# Minibinder design against dynein light chain roadblock

Target, dynein light chain roadblock from Euteleostomi: WIFCSSLLFCSCYFVQAEVEDTLKRIQGINGVIGTIVVNAEGIPIKTTLDNSTTVQYAGLLHQLTMKARSTVRDIDPQNDLTFLRIRSKKHEIMVSTDKEYLLIVIQNPAE

Starting design, a 71-residue minibinder: SDDDDDDIIYVEFYVQSGGKIQVFSFVVEADDDDDDFADILYIILKKLAKKSDGSDQDKKFFKALLKSFES

A model of the two together, with the target as the first chain:
């Protein structure tokens, strides 16, 4: 049983459980406001934030990341976008790309 | 006075190139409190395409990225 077919590239029940453990560790880090996991189609499949914030961030960051990934590969097929970071005075957004998933972490920029 | 700290946004793209990581980074000032994240992202990309102080690869990357949003 698997919720997300796009995790099938990791392709094992144990791999999916490892992702959930990783999410729990991230959510416990001081300063982390929330986490969102987004699939290849831009649909949030896990979130710790309210629905409105989740939909807004997931859609925008997925679009940006997919465009950036495609652009990187178009310029040189041997390159791949692995991570992006957007930091403002109010918060920091980090997006980790792993094949077909995005892990989005929103955190305070610290005091 | 109080006109120094515009909402400054730092953006970094980490690109793996073989065994090395390239980082494309820039700084953007947000001149309004747009709650629409897409507008903020679009402003970021447009300012990147205008920068002339990056390498030819940097300008090519960000110019191509901006075009992908216009289509």
């Amino acid at each position: 049983w698997i919720f997300c077919s796009s995790l099938l590239f990791c392709s094992c029940y144990f791999v999916q459980a490892e992702v959930e453990d990783t999410l729990k560790r991230i959510q416990g880090i001081n300063g982390v406001i929330g986490t969102i996991v987004v699939n290849a189609e831009g649909i949030p499949i896990k979130t710790t934030l309210d629905n409105s914030t989740t939909v807004q961030y997931a859609g925008l960051l997925h679009q940006l990341t997919m465009k950036a990934r495609s652009t990187v590969r178009d310029i040189d097929p041997q390159n791949d976008l692995t991570f992006l970071r957007i930091r403002s005075k109010k918060h920091e957004i980090m997006v980790s790309t792993d094949k077909e998933y995005l892990l989005i972490v929103i955190q305070n920029p610290a005091e | 006075s109080d006109d120094d700290d515009d909402d400054i946004i730092y953006v970094e793209f980490y690109v793996q190139s073989g065994g090395k990581i390239q980082v494309f980074s820039f700084v953007v000032e947000a001149d309004d409190d747009d709650d629409d994240f897409a507008d903020i992202l679009y402003i970021i990309l447009k300012k990147l395409a205008k920068k002339s102080d990056g390498s030819d690869q940097d300008k090519k990357f960000f110019k191509a990225l901006l075009k992908s949003f216009e289509s």

The site combined a largely hydrophobic helical face of the target (Gln56 to Ile75) with an exposed strand (Asp80 to Arg87), followed by a loop bearing Lys89 and Lys90. The binder's first strand paired with the target strand, and its two helices lay against the helical face. All structures and binding effects here were computed, and none was tested experimentally.

Each mutant was made from, and compared with, the working design, meaning the best so far. Replacements always refer to the binder.

1. Tyr10Glu + Gln16Leu + Phe37Leu preserved predicted binding. Glu10 kept the backbone hydrogen bonding to target Arg87 and formed a salt bridge with it, while Leu16 reached target Thr82. Leu37 exchanged target Leu60 for Tyr57. The starting sequence remained the working design.

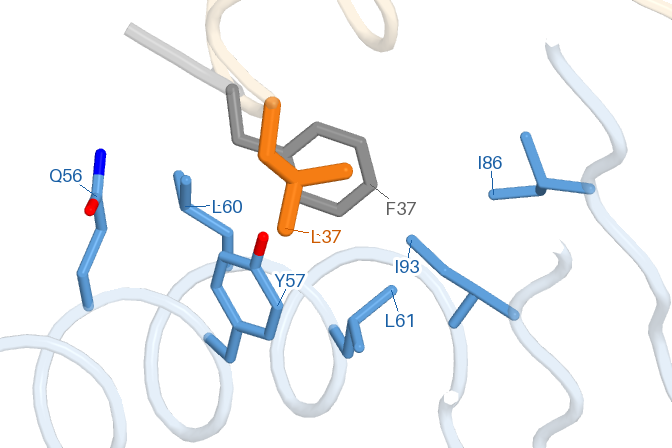
Phe37Leu near target Tyr57, Leu60, Leu61 and Ile93, with the old side chain gray, the new one orange and target residues blue. Only one of the repeated predictions is pictured each time, with dashes for its possible hydrogen bonds; only those that persist from model to model count as bonds in the text.

2. With Glu12Gln + Phe13Gln + Tyr14Phe, the complex was expected to be far less stable. No reliable binding arrangement emerged. Glu12 had formed a salt bridge with target Arg85, and Phe13 had sat among target Leu64, Ala68, Leu81 and Leu84. Losing the charge or putting a polar amide in that hydrophobic patch could each have been costly.

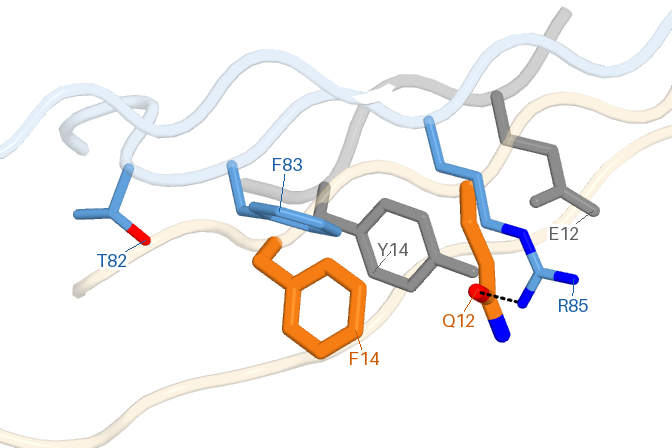
Tyr14Phe and Glu12Gln beside target Thr82, Phe83 and Arg85.

3. With Tyr14Trp + Leu41Ile + Ser68Glu introduced, predicted affinity held steady. Trp14 still paired with target Thr82 and Phe83, and Glu68 still bonded to target Lys67. These bonds involved the backbone, which may explain the tolerance. Ile41 kept target Leu64 but lost Leu60. None was retained.

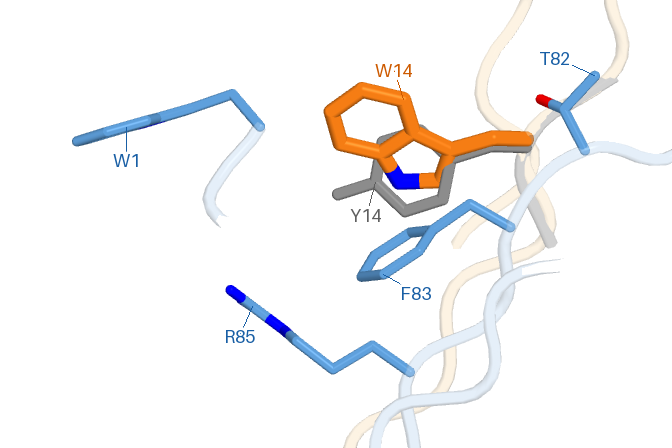
Tyr14Trp with target Thr82, Phe83 and Arg85.

4. With Ile21Thr + Lys60Ile applied, modelled binding was maintained. Position 21 lost a marginal contact with target Thr82, and Ile60 settled against target Ile75, which the lysine had only grazed. This added hydrophobic contact brought no net advantage, and the pair was dropped.

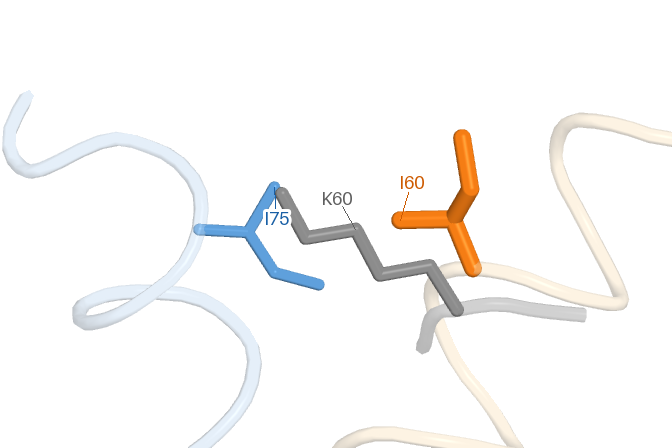
Lys60Ile next to target Ile75.

5. Asp4Ser + Ile8Glu + Tyr10Glu barely moved predicted binding. Position 4 stayed off the target and position 8 stayed at its fringe. Glu10 kept the backbone pairing with target Arg87 but made no salt bridge here, so proximity to arginine did not guarantee one.

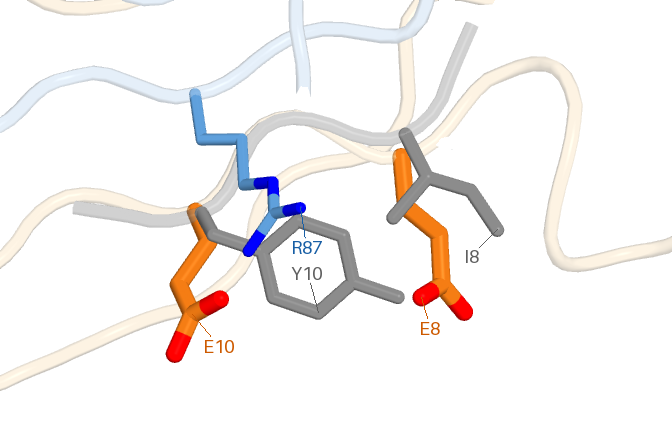
Tyr10Glu and Ile8Glu near target Arg87.

6. Gln16Arg + Leu41Ile + Ala64Ile was classed as neutral for computed affinity. Arg16 retained the backbone pairing with target Asp80 without forming a salt bridge. Ile41 again gave up target Leu60, while the larger Ile64 rested on target Thr71. The working design was unchanged.

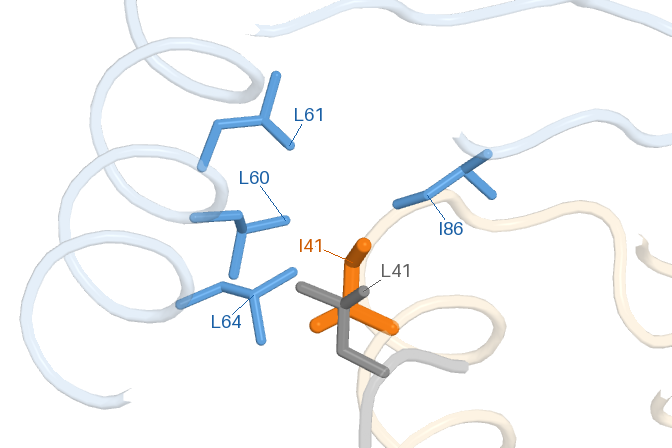
Leu41Ile among target Leu60, Leu61, Leu64 and Ile86.

7. Leu45Trp + Phe69His left predicted binding much as before. Trp45 extended from target Leu64 to Lys67, whereas the more polar His69 abandoned the phenylalanine's contacts with target Gln63, Leu64 and Lys67. The binder shifted, bringing its Ile44 and Leu48 onto the target helix, which perhaps compensated. Neither replacement was kept.

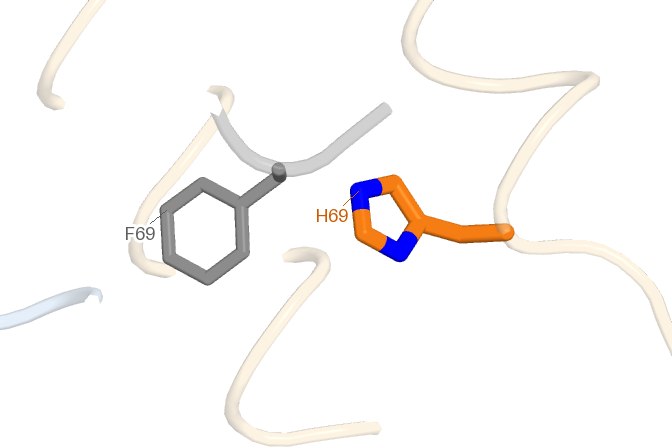
Phe69His, with the old binder overlaid on the new pose and no target residue near enough to draw.

8. With Phe13Leu + Val15Leu + Phe69Trp, the complex was predicted to be less stable. The binder could not be placed with confidence. Phe13 had occupied the patch between the target's helix and strand, and Val15 had touched target Val72 and Asn79. All three positions stayed hydrophobic, suggesting a problem of shape, though its source was unresolved.

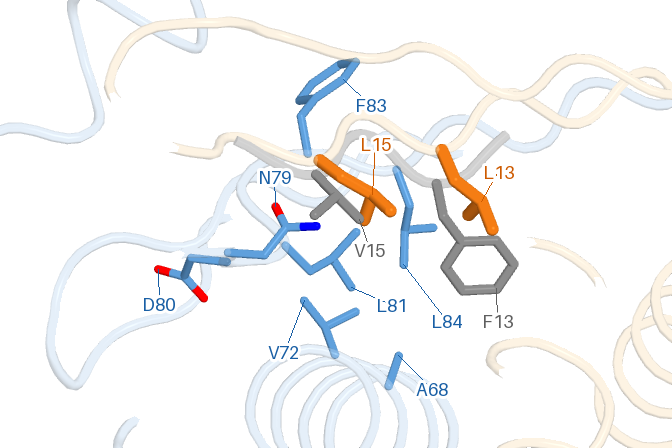
Phe13Leu and Val15Leu by target Ala68, Val72, Asn79, Leu81 and Leu84.

9. With Asp5Lys + Tyr10Thr + Lys46Ile in place, computed affinity stayed level. Lys5 lost the aspartate's contact with target Lys89, consistent with like charges avoiding each other, and position 46 remained outside the interface. Thr10 kept only the backbone pairing with target Arg87, suggesting that the aromatic ring was dispensable.

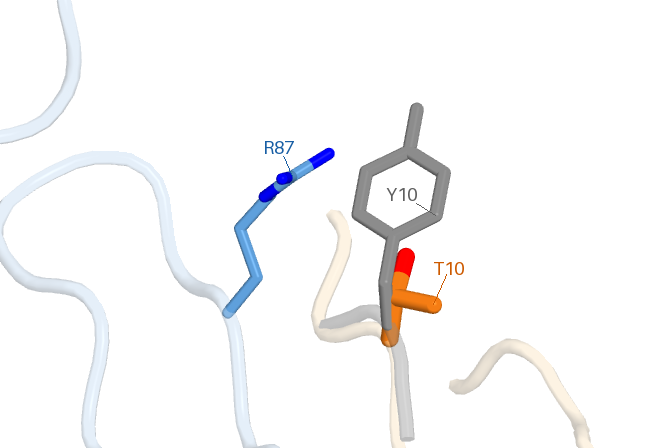
Tyr10Thr opposite target Arg87.

10. Under Asp5Pro + Ile21Thr, predicted binding was maintained. The binder gave up contacts with target Lys89 and Thr82, respectively, and both appeared to be peripheral. The working design stayed as it was.

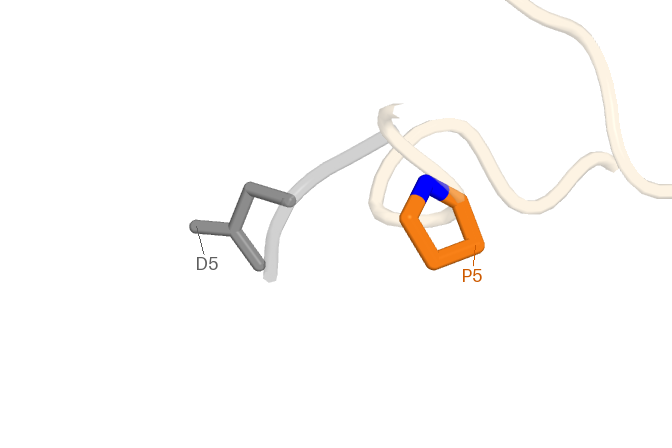
Asp5Pro, with the old binder superposed on the new pose and no target residue within drawing range.

11. Tyr10His + Ser17Thr pushed modelled binding neither up nor down. His10 preserved the backbone pairing with target Arg87 but lost the side-chain contact. Thr17, still bearing a hydroxyl, kept the hydrogen bond to target Asn79 and fitted against it more closely. Neither was carried forward.

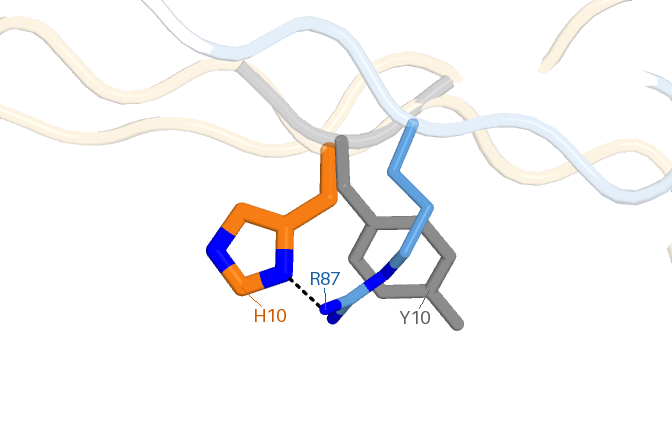
Tyr10His alongside target Arg87.

12. Phe13Thr + Gln16His + Asp35His was classed as strongly reducing predicted affinity. No dependable complex was obtained. Asp35 had made no lasting target contact, and position 16 had accepted leucine and arginine. Suspicion therefore fell on the small, polar Thr13, which probably could not cover the hydrophobic patch, although it was never tried alone.

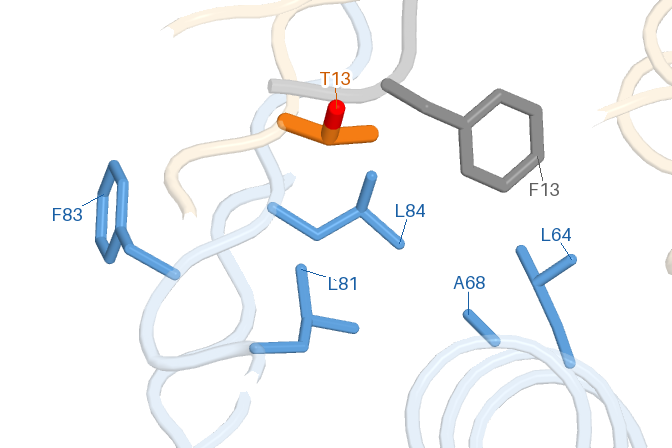
Phe13Thr facing target Leu64, Ala68, Leu81, Phe83 and Leu84.

13. Leu41Ile + Ala64Lys + Phe69Trp greatly enhanced predicted binding. The broader ring of Trp69 reached target Leu60, kept Gln63 and Leu64, and left Lys67. Ile41 held only target Leu64, while Lys64 lay against target Thr71, presumably through its aliphatic stem. Binder Phe13 lost target Ala68.

Better coverage of the helical face was a plausible cause, but no single replacement could be credited: Ile41 had appeared in neutral mutants and Trp69 in an unfavorable one. This mutant became the working design.

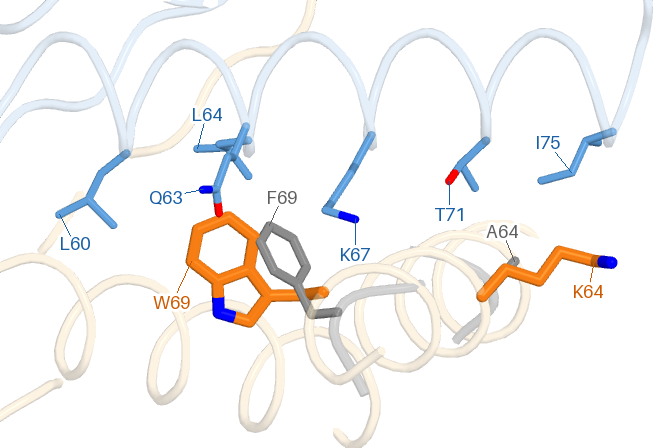
Phe69Trp and Ala64Lys along target Leu60, Gln63, Leu64, Lys67, Thr71 and Ile75.

14. With Tyr14Phe + Ala38Leu + Leu65Phe, the complex was expected to be much less stable. Phe14 kept the strand pairing and added target Arg85. Leu38 spread to target Gln56 and Tyr57, and Phe65 to target Leu64 and Thr71. Meanwhile, binder Phe37 lost target Leu60 and binder Ile41 lost target Leu64. The added bulk may have displaced well-fitted neighbors, but the contacts did not clearly explain so large a drop.

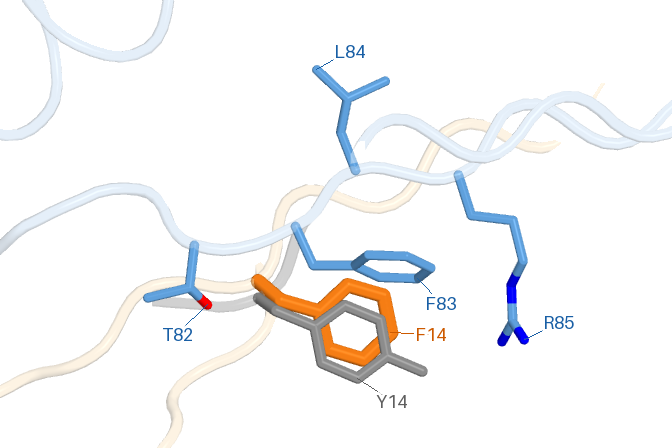
Tyr14Phe against target Thr82, Phe83, Leu84 and Arg85.

15. With Gly18Ser + Asp32Glu + Phe37Gln introduced, predicted affinity fell sharply. Positions 18 and 32 had only skimmed the target. Gln37 kept target Tyr57 and reached His91 but lost Leu60, Leu61 and Ile93, and binder Ala38 and Trp69 also lost target Leu60. A polar side chain in this hydrophobic cluster was the likeliest cause.

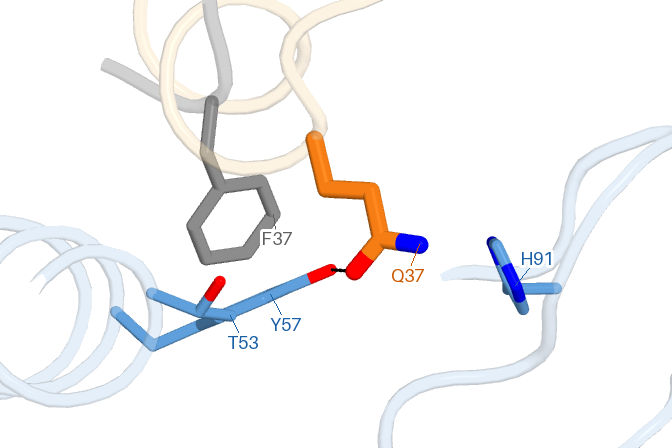
Phe37Gln near target Thr53, Tyr57 and His91, with the old binder overlaid on the new pose.

16. With Tyr10Glu + Phe37Leu applied, predicted binding was enhanced. Glu10 kept its contacts with target Arg87 and added a salt bridge to Arg85. Leu37 lost target Ile93 but, unlike glutamine, held Tyr57, Leu60 and Leu61. Binder Asp35, Asp36 and Ile44 gained contacts with target Lys90, Gln56 and Ile86, respectively.

The same pair had been neutral in mutant 1, alongside Gln16Leu and on the starting sequence, so its benefit seemed to depend on context. This mutant became the working design.

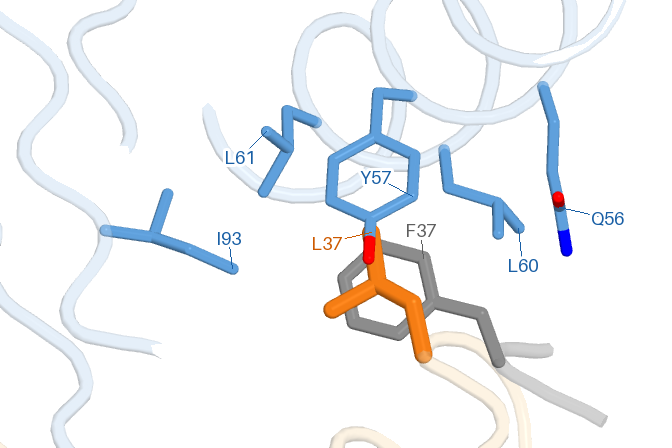
Phe37Leu amid target Gln56, Tyr57, Leu60, Leu61 and Ile93.

17. Asp7Val + Ser17Ala had little effect on computed binding. Val7 lost a salt bridge to target Lys89, and Ala17 lost the hydrogen bond to target Asn79. Such polar contacts at the rim probably compete with water and contribute little. Neither replacement was retained.

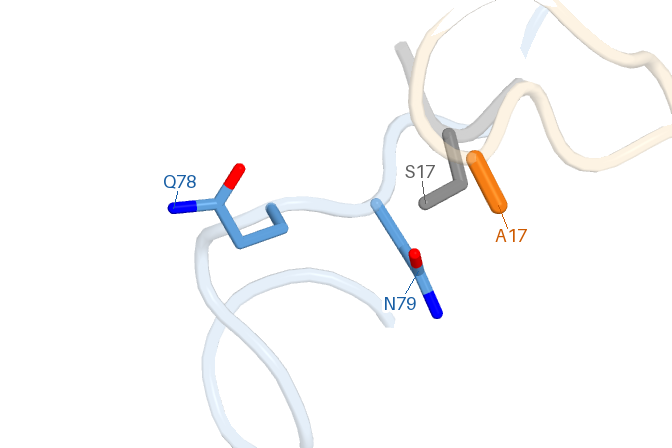
Ser17Ala beside target Gln78 and Asn79.

18. Gln57Tyr + Phe61Tyr was classed as sharply lowering predicted affinity. Position 57 made no stable target contact before or after. Phe61 had covered target Thr71, Val72 and Ile75, and Tyr61 lost them all, possibly because its hydroxyl suited that surface poorly. Binder Leu65 and Ser68 also lost contacts with the target helix. The pair was discarded.

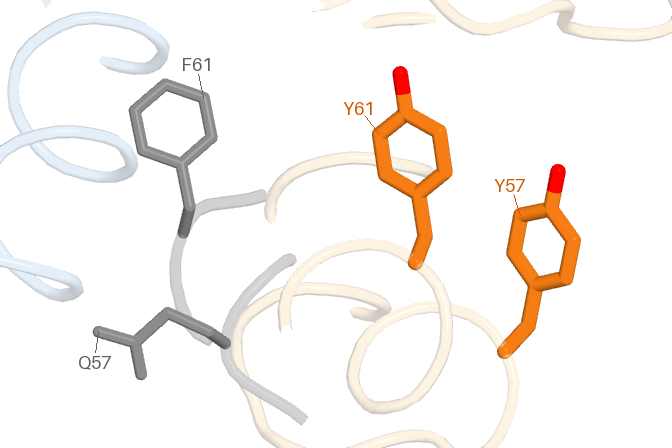
Phe61Tyr and Gln57Tyr, with the old binder superposed on the new pose and no target residue close enough to show.

The best design overall was mutant 16, carrying Tyr10Glu + Phe37Leu + Leu41Ile + Ala64Lys + Phe69Trp. It had a confidently modelled interface and far better predicted binding than the starting design.

Final sequence: SDDDDDDIIEVEFYVQSGGKIQVFSFVVEADDDDDDLADIIYIILKKLAKKSDGSDQDKKFFKKLLKSWES

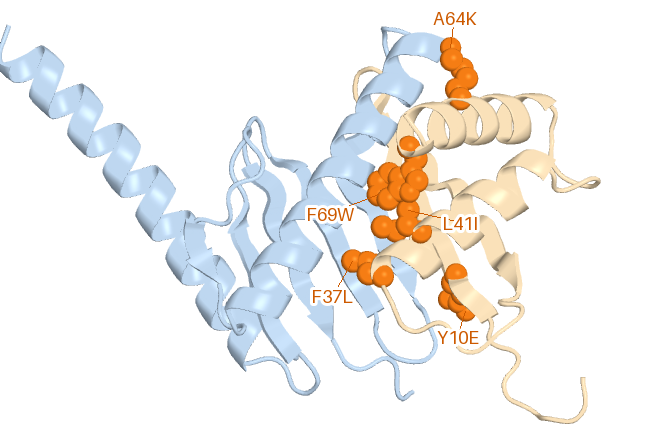
The final complex, with the target pale blue, the binder pale orange and side chains that differ from the start as orange spheres.

The predictions favored a binder strand whose backbone paired with target Asp80 to Arg87, with glutamates at binder positions 10 and 12 facing target Arg85. Hydrophobic side chains carried the rest: Phe13 between the target's strand and helix, Leu37 against target Tyr57, Leu60 and Leu61, and Phe61 against target Thr71, Val72 and Ile75. The largest gain came from binder Ile41, Lys64 and Trp69 together on the helical face, while binder positions 5, 7, 16 and 17 were permissive.

Although the evidence came from combined replacements, the predictions argued against replacing binder Phe13, placing a polar residue at 37, adding a hydroxyl at 61, or enlarging 38 and 65 together with Tyr14Phe.